# Tuning a minibinder against a TetR family regulator

The target is a TetR family transcriptional regulator from Nitriliruptoria. Its site is a mostly helical surface where numerous arginines lie among histidines and a few nonpolar side chains.

Target sequence: MARSSRKQALLDAALGQFAQHGYEGTSVGTLADEVGVSKAAVSYHFPAKDDLAAELAEPLLDALDAVVPGENANPSWPEGVQHLIERYLDVLLTYPDVATWLEGDRAVRLNAPIGRRLTHINHRMRRAMIGRPLDPRARVAAAVALGALWRPVRNVPLEDVSRNRDLMIESALAPLRVVR

Starting minibinder, 94 residues: SDDEDKEEDMLEIALDEVEELLEDFEESDRANAMAMVSEYEAALEKRGDDESLDELRRLIADIKNAVANGASNAKIKRELEKLKREIERVLAKA

Predicted complex (target, then binder):
């Protein structure tokens, strides 16, 4: 197996094991066994489990980071916020397996650097959607909006989510209209 | 001010993280709780002149001591709930 093909095989196996056993339940040894290589071969590409997690999550996180404006941005309401939500959802639909894993794996969100990175991206998203500091009512509304985007990607067949994209967008906007 | 805006951002993030810790707090979360509250402590030291943050500093110290002294998960969870409520109070007054 070519060197780049072996790296991709390890990434595919890691995502499968993270989804099935969770981040904490996955080890270099079980990945090596699944792919049929030595632990040393895995460690050559990924010295630590966090390196695997970062490589898997980075495309999703980089895309979200690019879509979600910096702390100084103030997208227009409702049009600018709707466009932001559309782009955010499209990123989740581009990386649905990674989004499913990150949504469902509490250990990775708490224990891995990528989890802290996602928390900071989503804080910027909430501030951008609300357009002001997150008082308790606004915080609830933003949580409902993000939940409406993330949870169906995990729990509903992808073609049904894609077919009902406008429902997803309106469902995320609805709680924001209550506080804006 | 920029400092007050950064403090508010930090507290909003901290609230999210504390809520995640509280969702299903387990033995394996104790080291993360220690690391997270230590980062909050460091951020609050940049505003050491702001006495309105003294209760947050005290609660963080209580959590660090509870973890270091091997307190029960129930005790650490109760201290995290106190921290959550105080973060909410500070944000509500901003």
């Amino acid at each position: 197996m070519a060197r780049s093909s072996r790296k991709q095989a390890l990434l595919d196996a890691a995502l499968g094991q993270f989804a099935q056993h969770g981040y904490e339940g996955t080890s270099v040894g079980t990945l090596a066994d699944e792919v049929g290589v030595s632990k040393a071969a895995v460690s050559y590409h990924f010295p630590a489990k966090d390196d695997l997690a970062a490589e898997l999550a980075e495309p999703l996180l980089d895309a979200l980071d690019a879509v979600v404006p910096g702390e100084n941005a103030n997208p227009s309401w409702p049009e600018g916020v709707q466009h932001l939500i559309e782009r955010y959802l499209d990123v989740l639909l581009t990386y649905p397996d990674v989004a499913t894993w990150l949504e469902g794996d509490r250990a990775v969100r708490l224990n891995a650097p990528i989890g802290r990175r996602l928390t900071h991206i989503n804080h910027r998203m909430r501030r951008a959607m609300i357009g002001r500091p997150l008082d308790p009512r606004a915080r609830v509304a933003a949580a409902v909006a993000l939940g409406a985007l993330w949870r169906p990607v995990r729990n509903v067949p992808l073609e049904d989510v894609s077919r009902n994209r406008d429902l997803m967008i309106e469902s995320a906007l609805a709680p924001l209209r209550v506080v804006r | 001010s920029d400092d007050e805006d950064k403090e508010e951002d930090m507290l909003e993030i901290a609230l999210d993280e504390v809520e995640e810790l509280l969702e299903d707090f387990e033995e394996s979360d104790r080291a993360n709780a220690m690391a997270m509250v230590s980062e909050y402590e460091a951020a609050l030291e940049k505003r050491g002149d702001d006495e309105s943050l003294d209760e947050l500093r005290r609660l963080i110290a209580d959590i660090k001591n509870a973890v270091a002294n091997g307190a029960s998960n129930a005790k650490i969870k109760r201290e995290l709930e106190k921290l959550k409520r105080e973060i909410e109070r500070v944000l509500a007054k901003a």

Every structure and binding effect described here is predicted by computation, and none is measured. Each mutant is made from, and compared with, the working design, meaning the best so far. Replaced residues belong to the binder, and the partners they touch belong to the target.

## Aspartate in place of Glu19

Glu19, in the first helix, forms a salt bridge with Arg139. What does a shorter acid do?

The modelled interaction is essentially unchanged, so the working design stays. Aspartate still reaches Arg139, suggesting that either length serves.

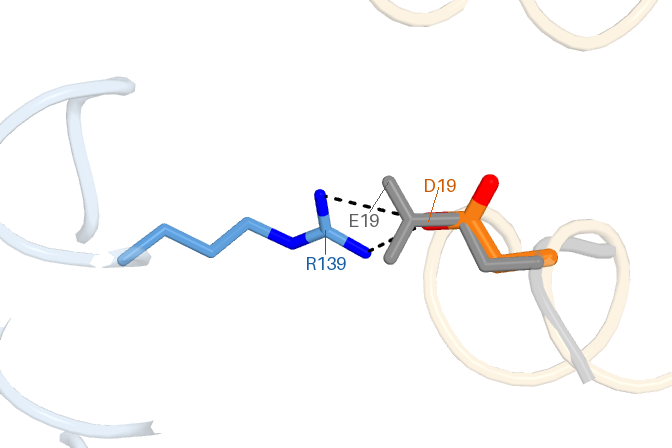
Aspartate in place of Glu19, with the old side chain gray, the new one orange and target Arg139 blue. Only one of the repeated predictions is pictured each time, with dashes for its possible hydrogen bonds; some don't hold up in repeat predictions, and the text doesn't count them.

## Phenylalanine in place of Glu39

Glu39, in the second helix, pairs with Arg116. How does an aromatic ring compare?

It is predicted to weaken binding and is dropped. No reliable pose emerges, but losing the salt bridge is a plausible cause.

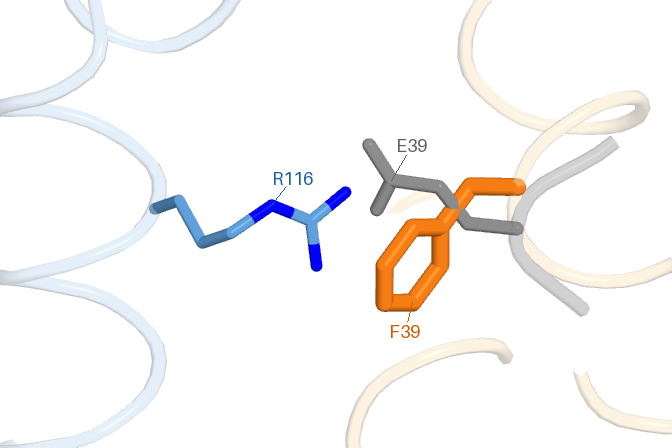
Phenylalanine in place of Glu39, with target Arg116.

## Leucine in place of Glu20, serine in place of Asn32

First-helix Glu20 pairs with Arg109, touches Leu110 and hydrogen-bonds through its backbone to Arg106. Second-helix Asn32 rests against and hydrogen-bonds to Asn111. What follows from leucine and serine here?

The modelled interaction gets stronger, and both replacements are carried forward. Leu20 lies against Arg106, Arg109 and Leu110, and both hydrogen bonds survive, although binder Glu17 stops packing against Arg116. Leucine probably suits the arginines' hydrocarbon stems, but its contribution cannot be separated from serine's.

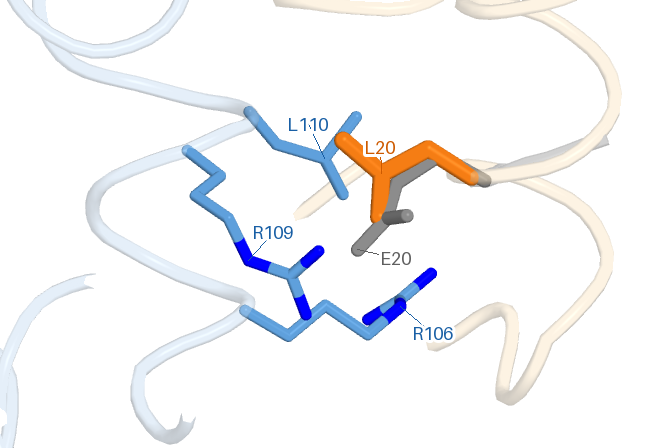
Leucine in place of Glu20, with target Arg106, Arg109 and Leu110.

## Glycine in place of Asp16, glutamate in place of Phe25

First-helix Asp16 bridges Arg126 and Arg139, while loop residue Phe25 only grazes Arg106. What if one position loses an acid and the other gains one?

This mutant is far less likely to bind, by the model, and is discarded. Its placement is uncertain. Lost salt bridges, a helix loosened by glycine or removal of the ring could each contribute.

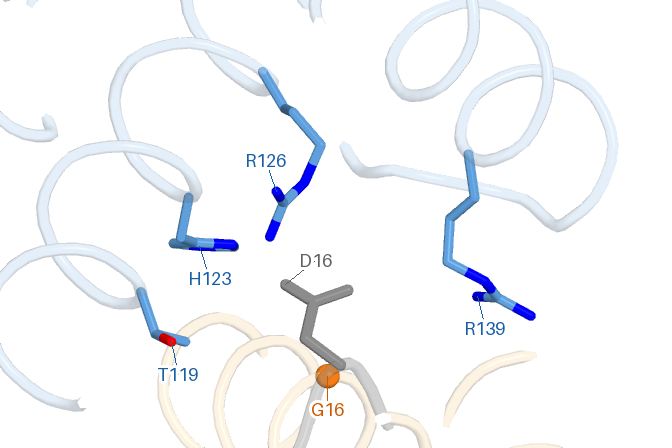
Glycine in place of Asp16, with target Thr119, His123, Arg126 and Arg139.

## Tyrosine in place of Met36

Met36, in the second helix, leans on Leu110. How does tyrosine fare there?

The replacement is predicted to stabilize the complex and joins the working design. Tyr36 keeps the Leu110 contact, hydrogen-bonds to that residue's backbone and also meets Arg116. A ring with a polar tip appears to suit this mixed surface.

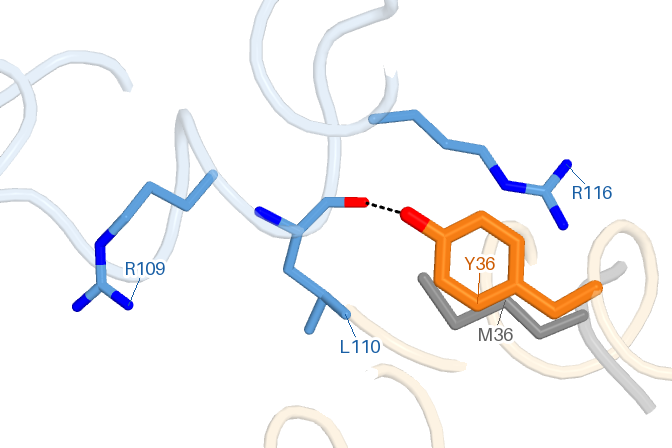
Tyrosine in place of Met36, with target Arg109, Leu110 and Arg116.

## Methionine in place of Leu21

First-helix Leu21 touches Leu110 and makes a backbone hydrogen bond to Arg106. Does an unbranched side chain change anything?

Methionine is computed to be favorable and is kept. The contacts are the same and do not explain the gain, though a flexible chain may fit Leu110 more comfortably.

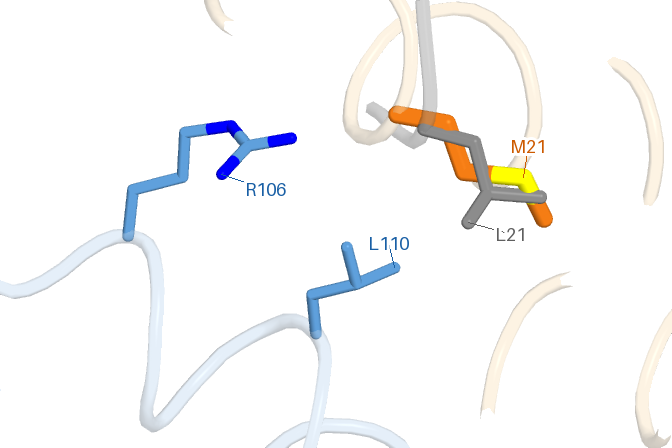
Methionine in place of Leu21, with target Arg106 and Leu110.

## Aspartate in place of Glu26, methionine in place of Ala94

Neither Glu26, in a loop, nor Ala94, at the chain's end, touches the target consistently. What comes of replacing both?

The pair is predicted to strengthen binding and is carried forward. Neither new residue gains a lasting partner, and binder Asp24 loses its backbone hydrogen bond to Arg106, so the contacts leave this result unexplained.

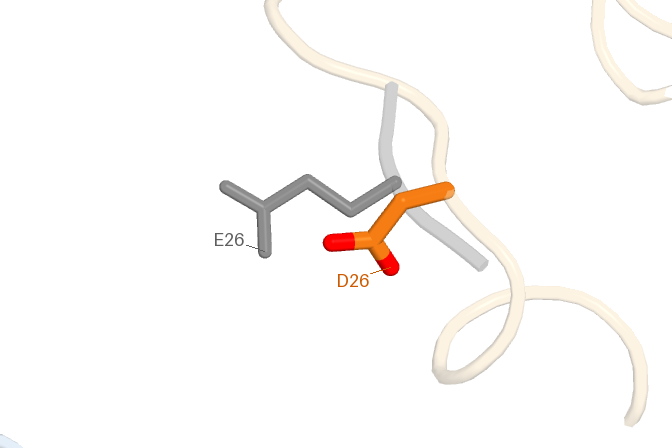
Aspartate in place of Glu26, with no target residue near enough to draw.

## Lysines in place of Glu8 and Glu17

Along the first helix, Glu8 rests on Pro133 and Glu17 pairs with Arg116. What happens when both charges are reversed?

The modelled interaction gets much weaker, and the glutamates stay. No dependable pose is found. Repulsion from the arginine-rich site is a likely reason, although neither lysine is tested alone.

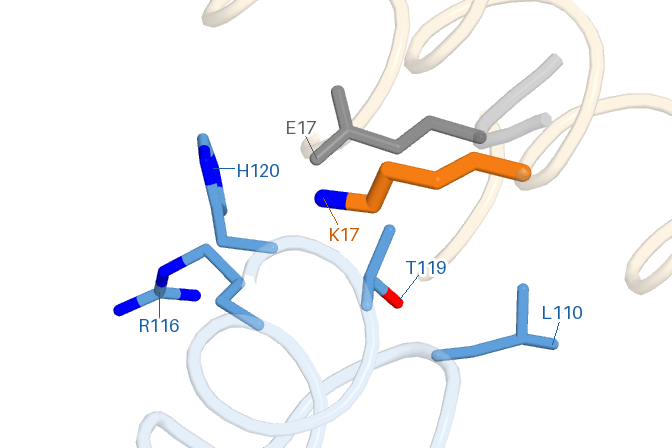
Lysine in place of Glu17, with target Leu110, Arg116, Thr119 and His120.

## Isoleucine in place of Leu20, histidine in place of Tyr36

Leu20 lies against Arg106, Arg109 and Leu110, and Tyr36 against Leu110 and Arg116. How do different branching and a smaller ring perform?

Together they are computed to be strongly unfavorable and are dropped. Ile20 stops packing against both arginines, while His36 stops packing against Leu110 but keeps the bond to its backbone. Binder Asp29 also loses a hydrogen bond to Asn111. New polar links, from His36 to Arg116 and binder Glu23 to Arg106, apparently cannot compensate.

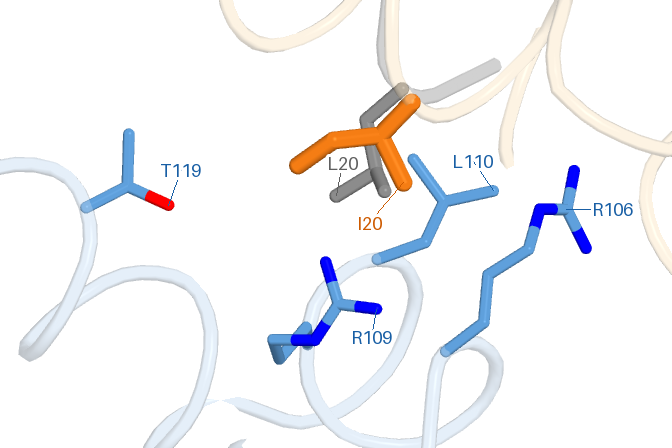
Isoleucine in place of Leu20, with target Arg106, Arg109, Leu110 and Thr119.

## Arginine in place of Glu12, alanine in place of Asp16

First-helix Glu12 pairs with Arg127 and hydrogen-bonds to His123 and the Leu134 backbone. Asp16 bridges Arg126 and Arg139. What do arginine and alanine bring?

By the model, binding becomes far less likely, so both acids remain. The mutant has no trustworthy pose, plausibly because it removes a polar network and adds positive charge near arginines.

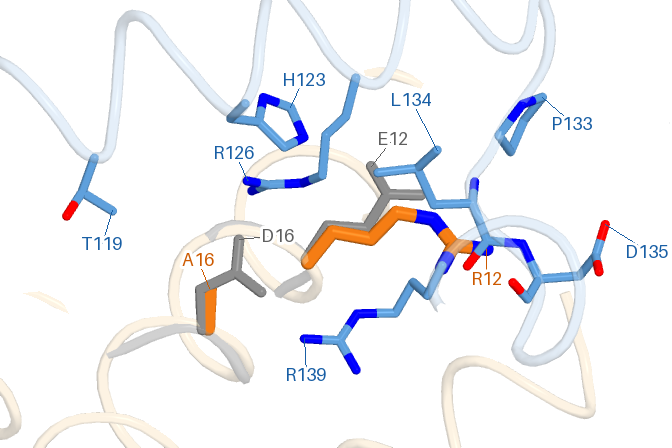
Arginine in place of Glu12 and alanine in place of Asp16, laid onto the earlier design's pose, with target residues including His123, Arg126, Leu134 and Arg139.

## Glutamate in place of Asp29

Second-helix Asp29 pairs with Arg106, touches Leu110 and hydrogen-bonds to Asn111. Does one extra methylene matter?

It is predicted to destabilize the complex greatly and is rejected. Glu29 retains the first two contacts but loses Asn111, while binder Glu23 gains a salt bridge to Arg106. With charge unchanged, precise reach seems to matter.

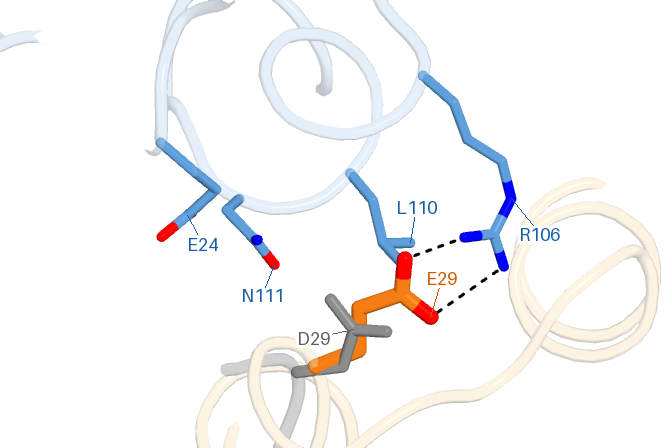
Glutamate in place of Asp29, with target Glu24, Arg106, Leu110 and Asn111.

## Tryptophan in place of Asp9, alanine in place of Leu20

First-helix Asp9 touches His123 and pairs with Arg127, but sits near the like-charged Glu71. Leu20 covers Arg106, Arg109 and Leu110. What results from enlarging one and shrinking the other?

Predicted binding weakens sharply, and neither replacement is kept. The pose is unresolved. Any relief from Glu71 may be outweighed by the lost salt bridge, tryptophan's bulk or alanine's smaller surface.

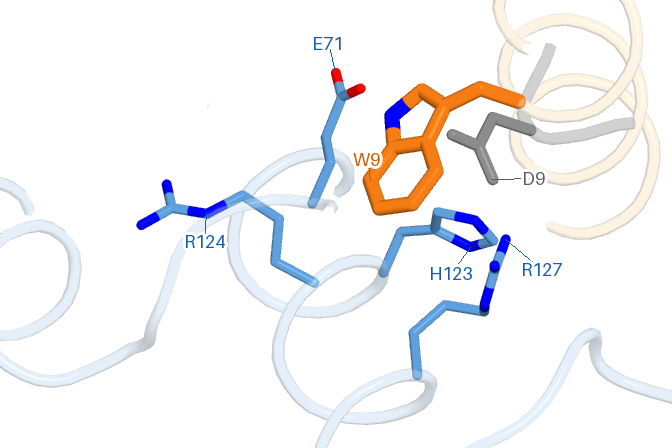
Tryptophan in place of Asp9, with target Glu71, His123, Arg124 and Arg127.

## Aspartate in place of Glu17, leucine in place of Phe25

Glu17 pairs with Arg116, and Phe25 just brushes Arg106. How do two smaller, chemically similar residues compare?

The modelled interaction is far weaker, so the working design stands. Both contacts persist, and binder Glu23 and Asp24 even gain bonds to Arg106. The contacts do not account for the decline.

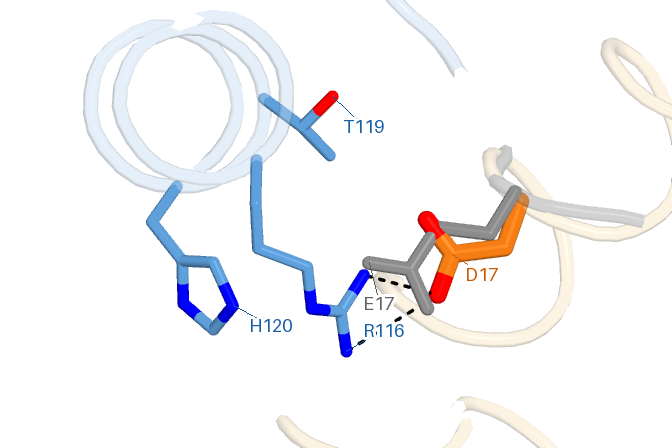
Aspartate in place of Glu17, with target Arg116, Thr119 and His120.

## Arginine in place of Asp29, aspartate in place of Glu39

Asp29 engages Arg106, Leu110 and Asn111, while Glu39 pairs with Arg116. What if the first reverses charge and the second shortens?

The combination is computed to be unfavorable and is set aside. Asp39 keeps its salt bridge, but Arg29 retains only Leu110. Binder Leu20 and Met21 lose their backbone bonds to Arg106, though binder Glu17 gains a hydrogen bond to His120. The new arginine may push Arg106 away.

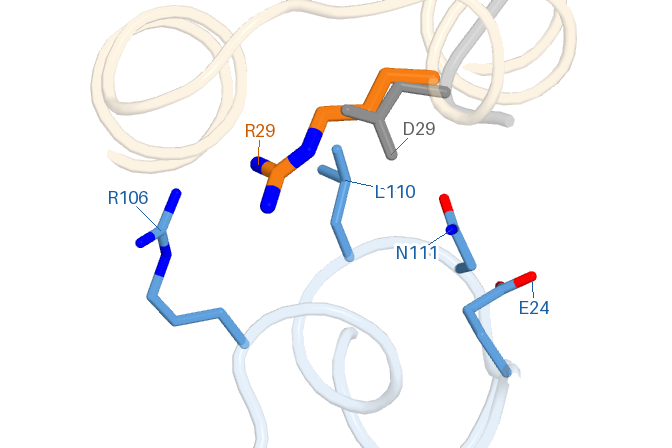
Arginine in place of Asp29, with target Glu24, Arg106, Leu110 and Asn111.

## Glutamine in place of Met21, serine in place of Glu23

Late in the first helix, Met21 touches Leu110 and bonds through its backbone to Arg106, which Glu23 scarcely reaches. What do two neutral, polar residues do?

They are predicted to weaken binding and are not adopted. Gln21 preserves methionine's contacts, and Ser23 hydrogen-bonds to Arg106. The cost may lie in greater polarity beside Leu110 or in the lost negative charge.

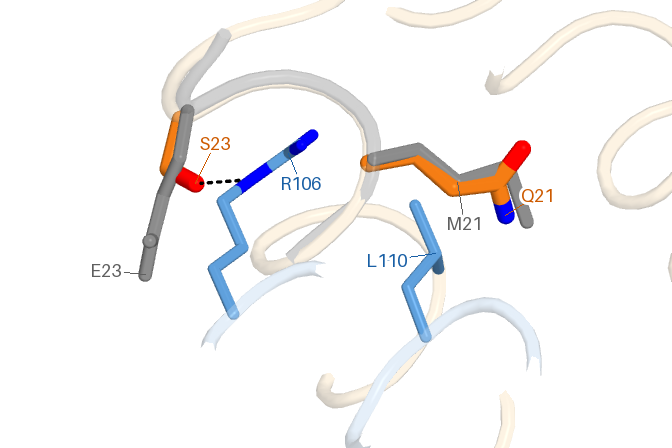
Glutamine in place of Met21 and serine in place of Glu23, with target Arg106 and Leu110.

## The resulting design and the target's preferences

The best design overall carries Leu20, Met21, Asp26, Ser32, Tyr36 and Met94. By the model, it is far more likely to bind than the starting design, and its interface is confidently predicted.

Final sequence: SDDEDKEEDMLEIALDEVELMLEDFDESDRASAMAYVSEYEAALEKRGDDESLDELRRLIADIKNAVANGASNAKIKRELEKLKREIERVLAKM

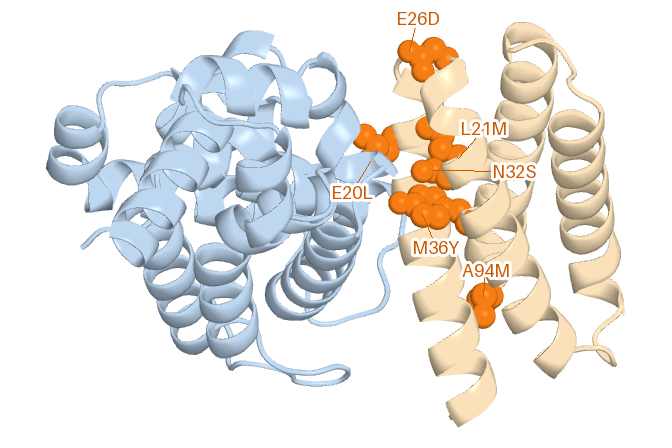
The whole final complex, with the target pale blue, the binder pale orange and side chains that differ from the start as orange spheres.

The predictions favor acids facing the target's arginines: binder Asp9 and Glu12 at Arg127, Asp16 at Arg126 and Arg139, Glu17 and Glu39 at Arg116, and Asp29 at Arg106. Position 19 accepts either acid, whereas position 29 prefers aspartate. Around target Leu110, they favor methionine at 21, tyrosine at 36 and leucine at 20, with Ser32 bonding to nearby Asn111. The evidence for positions 9, 12, 16, 17, 20 and 32 comes only from paired replacements.

They disfavor removing or reversing those acids, and making the side chains at 20, 21 and 36 smaller or more polar. Even conservative replacements deserve caution, since preserved contacts do not guarantee the same predicted binding.